Client: Which surface of adenine phosphoribosyltransferase does this minibinder cover?

The target sequence is MDLTEELRKTIRTIPGFPKEGINFRDITTVLADHRLMSEITQRFESEVKQYRPTAIAGPEARGFIFGPLLAERLALPFIPIRKPGKLPFEKISIDYSLEYGTNTLEMHADAVRPGDRVILIDDLLATGGTVEASTTLLSRTGATPVCACFVIELDGLGGRERLSPLPIHSLIHFPA

The starting binder is GMTYEQREEQYLNERAKYNAGVAKAKKSGDKKKEAFLRWELYELEMDWYDYRGWYNYYYKRRQ

A model of the two together, with the target as the first chain:
């Protein structure tokens, strides 16, 4: 069985949603299929064990779908990465540049220790800015981002190149 | 930190720059740049609307 071909048949593409120029790749049909969700999680598990991870991290909102699933299978902690003001208690943050602006991400200051090996996971790799900022945030703690996993990778937006040399494991590719 | 009004002004300024950049890339036929800017604009808008919803729920109700 070919997981990529099953994903290609299942993911809906909605041109022009939510705005002109965006081809929205709707994974709600994937989320509704628990067998497919299990296969996705098993594939990520298989792909990441070579890196001997000690934790899984993922950004809100949709990294919170796949991150805890993978973390549970590996018996590892899940580390949420969130927008400013959402996490309570002591946190660290990173500002990162966009073409015409800046953005900020936060994580708990006590989420990782020096020497931790962290898998980053999300549903979609687009421009790579969020994941790049997440790797910087983790690295500031002395942890090592060891790879990133995505269900969907959008070609042509430079996300994979931006993250080099971080290993990227994506299950299916679409044009942007 | 920033007031709601300061954050809104920042968003509107950034959005305007993205709209202008998208228009420029489209006119010049630079499809790769256009797609990149449209995706960053989409993320900017999602971040803004998430912030606005959060602010209205937690702070407007308490004022």
């Amino acid at each position: 069985m070919d997981l990529t071909e099953e994903l290609r048949k299942t993911i809906r593409t909605i041109p022009g949603f939510p705005k002109e120029g965006i081809n929205f790749r709707d994974i709600t049909t994937v989320l509704a299929d628990h067998r497919l969700m299990s296969e996705i999680t098993q594939r990520f598990e298989s792909e990441v064990k070579q890196y001997r991870p000690t934790a899984i991290a993922g950004p809100e909102a949709r990294g919170f779908i796949f991150g805890p699933l993978l973390a549970e299978r590996l018996a590892l902690p899940f580390i949420p990465i969130r927008k400013p003001g959402k996490l309570p208690f002591e946190k660290i943050s990173i500002d990162y540049s966009l073409e015409y602006g800046t953005n900020t991400l936060e994580m708990h200051a006590d989420a990782v220790r020096p020497g931790d090996r962290v898998i980053l996971i999300d549903d979609l790799l687009a421009t790579g800015g969020t994941v790049e900022a997440s790797t910087t945030l983790l690295s500031r703690t002395g942890a090592t981002p060891v790879c990133a996993c995505f269900v969907i990778e959008l070609d042509g937006l430079g996300g994979r190149e931006r993250l080099s040399p971080l290993p990227i494991h994506s299950l299916i590719h679409f044009p942007a | 930190g920033m007031t709601y009004e300061q954050r809104e002004e920042q968003y509107l300024n950034e959005r305007a720059k993205y709209n202008a950049g998208v228009a420029k890339a489209k006119k010049s036929g630079d499809k790769k740049k256009e797609a990149f800017l449209r995706w960053e604009l989409y993320e900017l808008e999602m971040d803004w609307y998430d912030y606005r919803g959060w602010y209205n729920y937690y702070y407007k109700r308490r004022q």

Consultant: Its two helices lie across several target loops and neighbouring strands, including P18 to I22, K83 to K86, L98 to N103, and a largely nonpolar patch around L124 and L157. All structures and binding outcomes here are computed, not measured. Each variant is compared with the template, the best design so far.

Client: What does F36K/N56Y do to the binder?

Consultant: It is a poorer predicted binder. In helix 2, F36 rests against target T127, which lysine only grazes. Position 56 has no lasting contact either way, so losing the ring is the likelier cause.

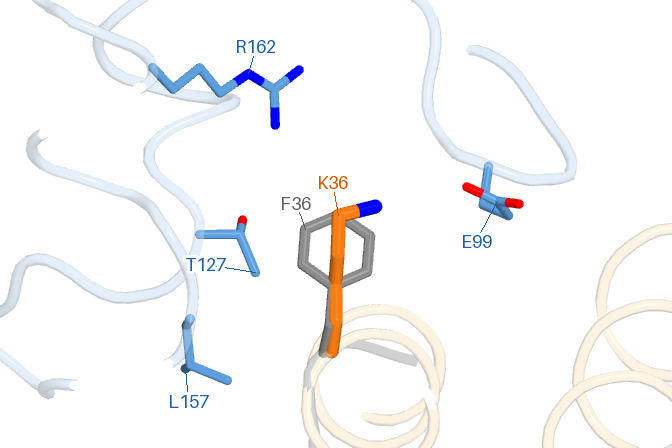
F36K near target E99, T127, L157 and R162, with the old side chain gray, the new orange and the target blue. Throughout, dashed lines are the polar contacts of just the one model drawn; the description keeps to bonds found in a majority of the models.

Client: And E40H/W54Q?

Consultant: That scores far below the template. In helix 2, E40 touches target L98 and hydrogen-bonds to the E99 backbone; histidine meets T127 instead. Glutamine hardly reaches target G85 and K86, which W54 covers. Either loss could matter.

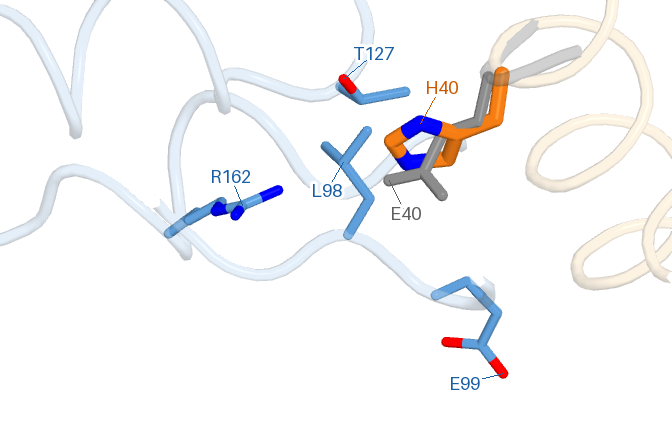
E40H with target L98, E99, T127 and R162.

Client: What about E43K/D50E?

Consultant: Predicted binding is poorer. Position 43 only skims the target before and after, while E50 keeps the salt bridge to target K86 and adds one to K83. These contacts don't explain the drop.

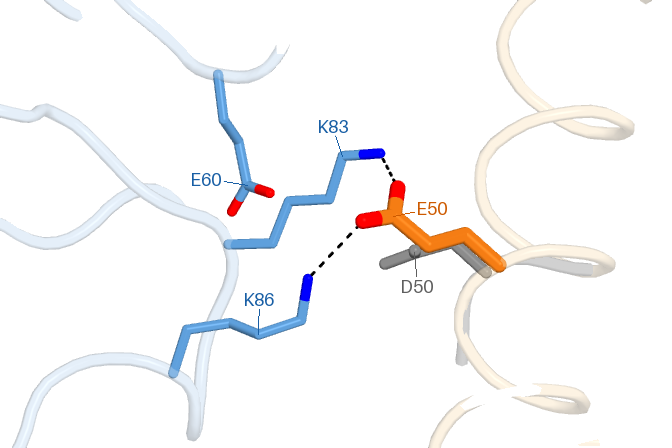
D50E with target E60, K83 and K86.

Client: How does E40G/W54L fare?

Consultant: It is a much poorer predicted binder. Glycine gives up the bond to target E99 and most contact with L98, and may loosen the helix. Leucine reaches target G85 but not K86.

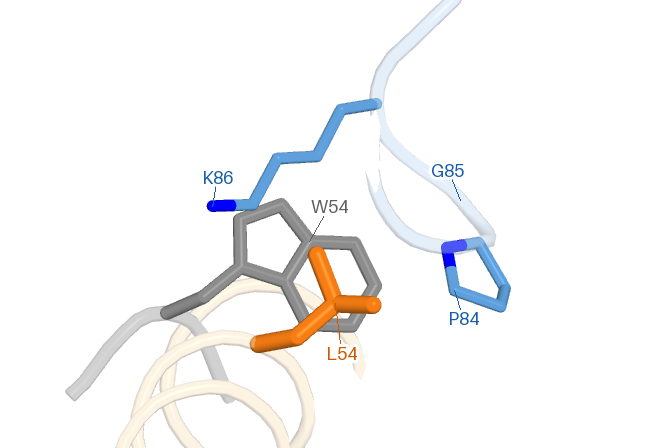
W54L with target P84, G85 and K86.

Client: And E40R/E45A?

Consultant: This scores below the template. Arginine hydrogen-bonds to target T127 instead of E99 and brings positive charge near R162. Alanine removes the salt bridge to target K19. Both charge changes plausibly contribute.

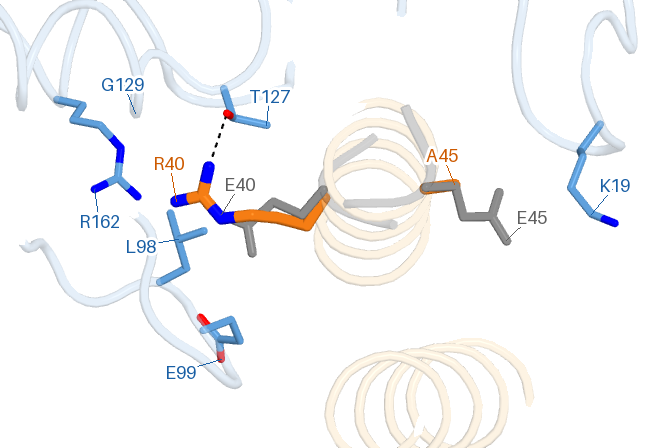
E40R/E45A with target K19, L98, E99, T127 and R162.

Client: What happens with R38K/D50L?

Consultant: It falls far below the template, and the modelled pose shifts. R38 hydrogen-bonds to the target E20 backbone, whereas lysine lies against K19 and I22. Leucine trades the salt bridge with target K86 for contact with I65. The lost polar links may help position the binder.

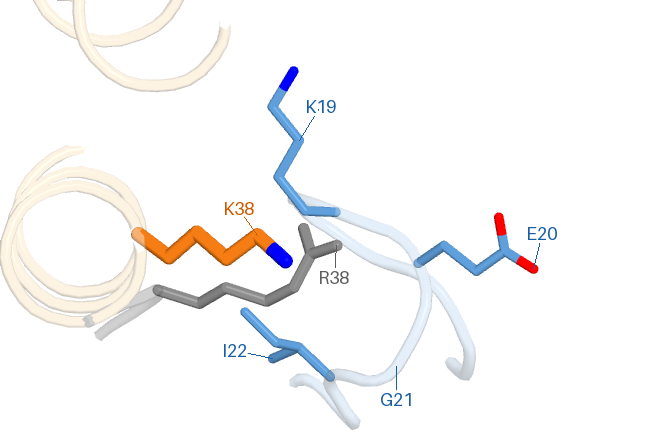
R38K with target K19, E20, G21 and I22.

Client: And A35P/F36Y?

Consultant: It scores about level with the template, which stays. Proline, like alanine, just brushes target L157. Tyrosine keeps a ring against target T127 and adds a hydrogen bond to R162, without a net gain for the pair.

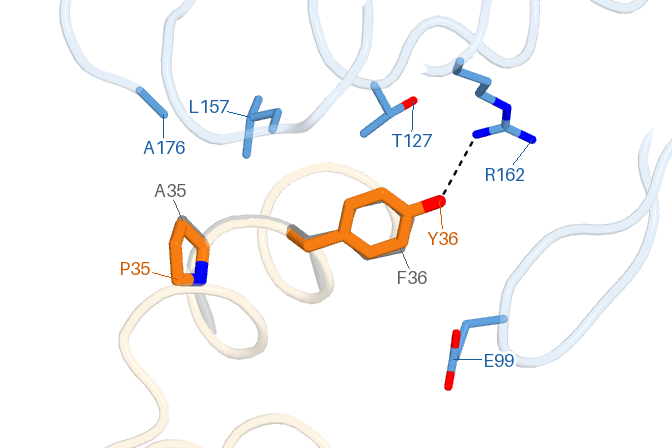
A35P/F36Y with target E99, T127, L157 and R162.

Client: What about D47P/D50Y?

Consultant: The result is a poorer predicted binder. Proline loses D47's salt bridge to target K83 and hydrogen bond to N103, and may distort helix 2. Tyrosine touches target K86 but cannot balance its charge.

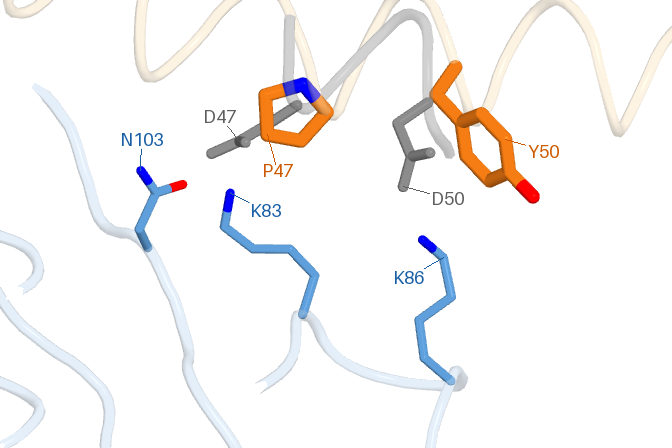
D47P/D50Y with target K83, K86 and N103.

Client: How about Y18F/M46E?

Consultant: It scores above the template and replaces it. In helix 1, phenylalanine gives up Y18's hydrogen bonds to the target E99 and Y100 backbone, but keeps touching both and adds nonpolar L98. Unlike methionine, E46 grazes target K83, a suitable charge partner. Binder E43 also gains a hydrogen bond to target Y96. Neither mutation can take sole credit.

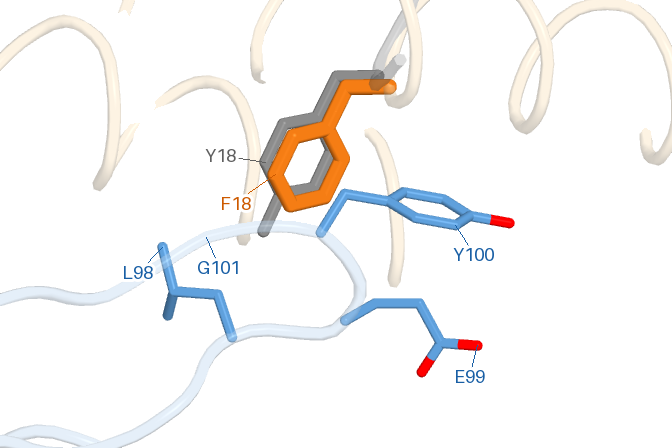
Y18F with target L98, E99, Y100 and G101.

Client: And K17A/W54Y?

Consultant: Predicted binding is essentially unchanged, so the template stays. Alanine still touches target Y100, suggesting that the long lysine is dispensable. Tyrosine retains target G85, though not K86.

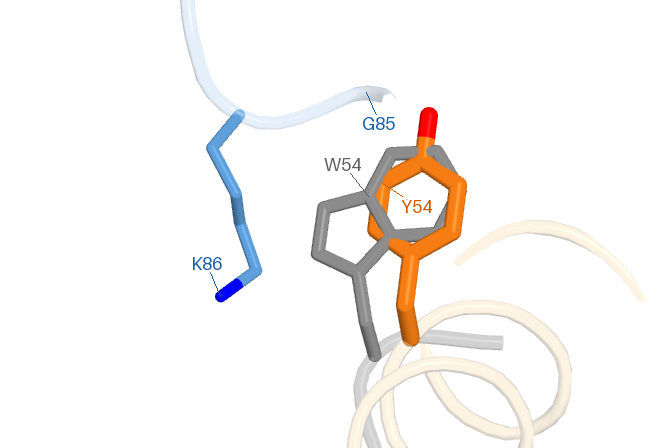
W54Y with target G85 and K86.

Client: What does E43W/E45L give?

Consultant: A far poorer predicted binder, with no reliable placement on the target. In the template, E43 hydrogen-bonds to target Y96 and T130, and E45 pairs with K19. Nonpolar replacements probably forfeit these links, though the new contacts are unknown.

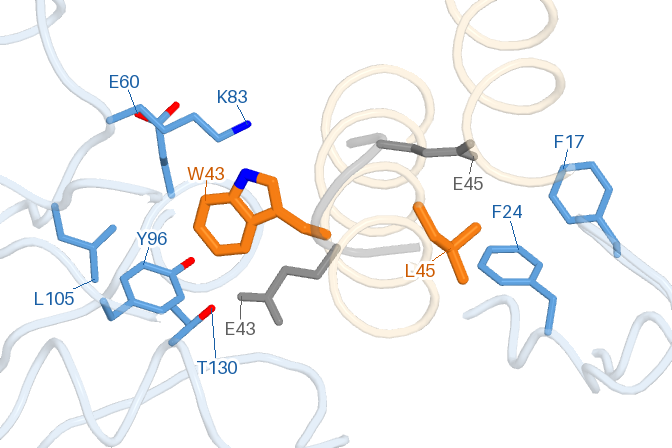
E43W/E45L with target F17, F24, Y96, L105 and T130.

Client: And F18A/K32H?

Consultant: It scores lower than the template. Alanine keeps target Y100 but loses L98 and E99. Position 32 only skims target G156 either way, so the missing ring probably matters more.

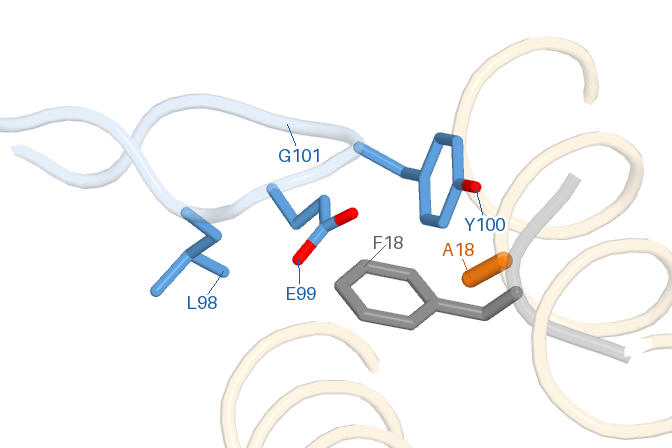
F18A with target L98, E99, Y100 and G101.

Client: What about E40K/E45F?

Consultant: Predicted binding is much poorer. In this template, E40 also forms a salt bridge with target R162. Lysine loses that, along with L98 and the E99 backbone bond, and lies against Y100 and T127. Phenylalanine touches target K19 without pairing with its charge.

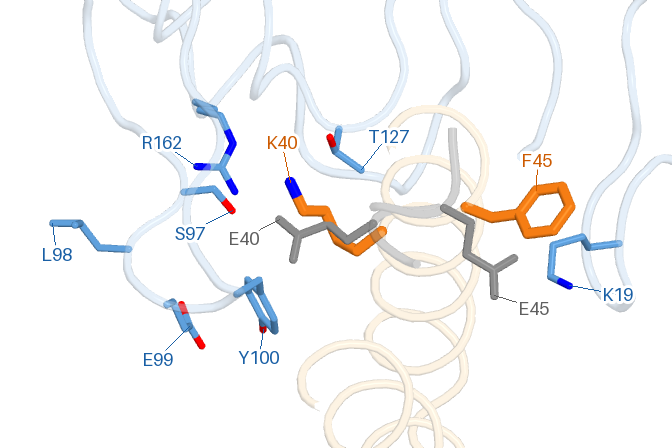
E40K/E45F with target K19, L98, E99, Y100, T127 and R162.

Client: And R38F/W39M?

Consultant: That scores far lower, and its position on the target is uncertain. Phenylalanine cannot make R38's hydrogen bond to target E20. W39 spans target I22, L124, A126, L154 and L157, a hydrophobic patch that slimmer methionine probably fills less well.

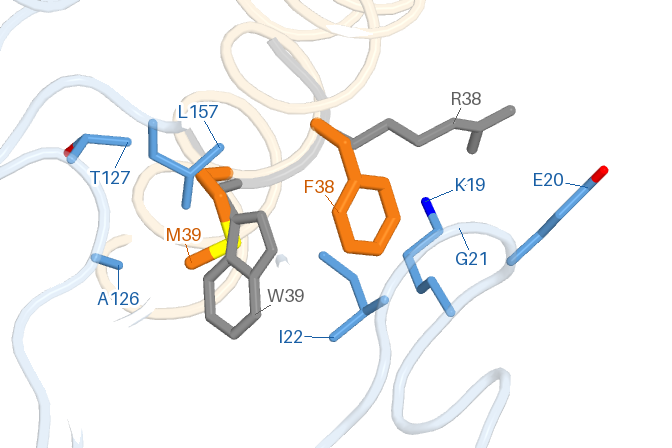
R38F/W39M laid onto the template's pose, with target E20, G21, I22, A126 and L157.

Client: How does E14D/E40R do?

Consultant: It is a far poorer predicted binder. In helix 1, the shorter aspartate keeps target G101 but loses Y100. Arginine bonds to the target Y100 backbone instead of E99 and loses the R162 salt bridge. Every variant replacing E40 scores lower, though each carries a second mutation.

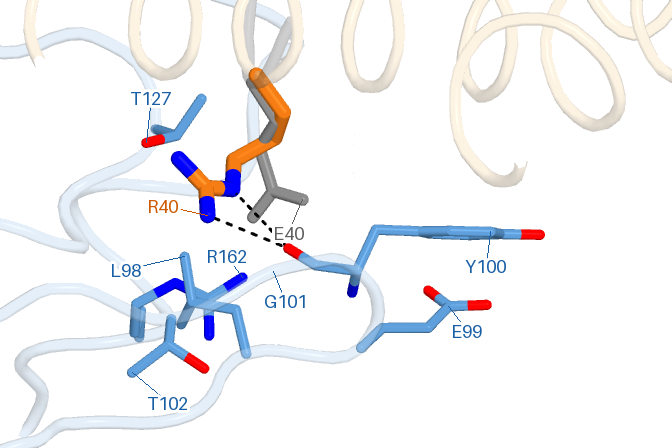
E40R with target L98, E99, Y100, T127 and R162.

Client: And N13S/F36K?

Consultant: It lands far below the template. Position 13 stays clear of the target, while lysine again loses the ring's firm contact with target T127. The repeat points to F36K without isolating it.

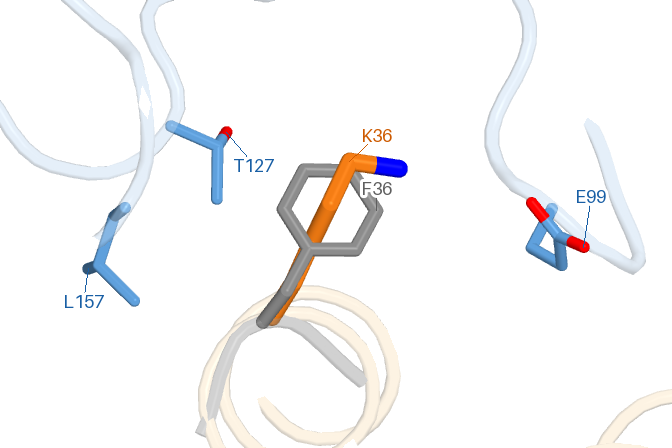
F36K with target E99, T127 and L157.

Client: What about Q10K/K17A?

Consultant: This is a better predicted binder and becomes the template. Q10 has no lasting contact, but lysine reaches from helix 1 to hydrogen-bond with the side chain and backbone of target T102. Alanine retains target Y100. Binder E14 and W54 also gain bonds to the target backbone, at T102 and G85 respectively. Q10K is the likelier contributor, though K17A is never tested alone.

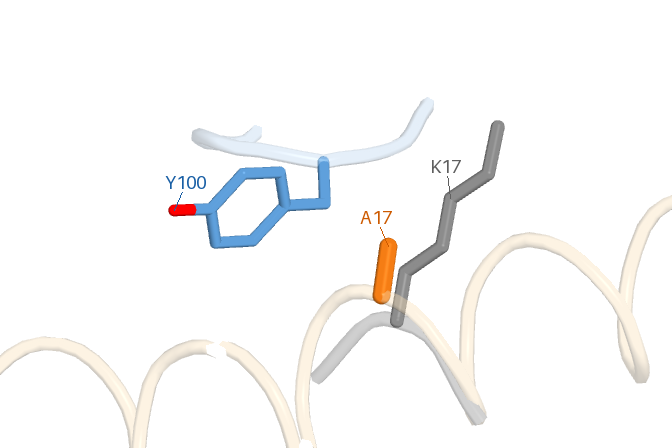
K17A with target Y100.

Client: And N19E/F36I?

Consultant: It scores below the template. Position 19 makes no lasting contact either way. F36 now touches target T127 and L157, while isoleucine keeps only L157, suggesting that a ring spans this spot better.

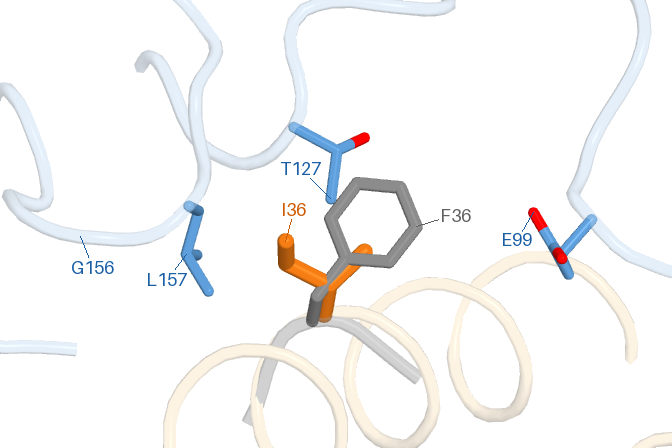
F36I with target E99, T127, G156 and L157.

Client: Which design comes out best?

Consultant: The one carrying Q10K/K17A/Y18F/M46E. It is a far better predicted binder than the start, with a confidently modelled interface.

Its sequence is GMTYEQREEKYLNERAAFNAGVAKAKKSGDKKKEAFLRWELYELEEDWYDYRGWYNYYYKRRQ

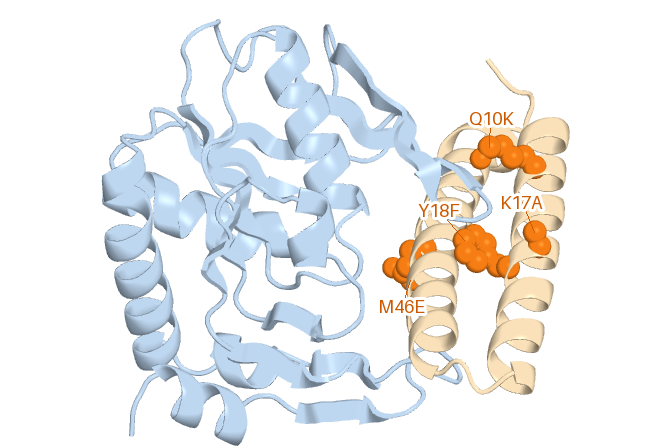
The final complex, with the target pale blue, the binder pale orange and side chains that differ from the start as orange spheres.

Client: So what does this target want from a binder?

Consultant: The predictions favor aromatic contacts flanked by matched polar groups, though paired mutations leave individual roles inferred. On the binder, that means W39 in the hydrophobic patch, a ring at 36 against target T127, F18 beside target L98 to Y100, and an aromatic at 54 over target G85.

They also favor E40 for the target's E99 backbone and R162, E43 for its Y96 and T130, and acids at 45, 47 and 50 for its K19, K83 and K86. Binder R38 and K10 supply hydrogen bonds to target E20 and T102, and position 17 can be small.

Avoid positive charge at 36, 40 or 43, shrinking the aromatic contacts, and replacing the paired acids with nonpolar side chains.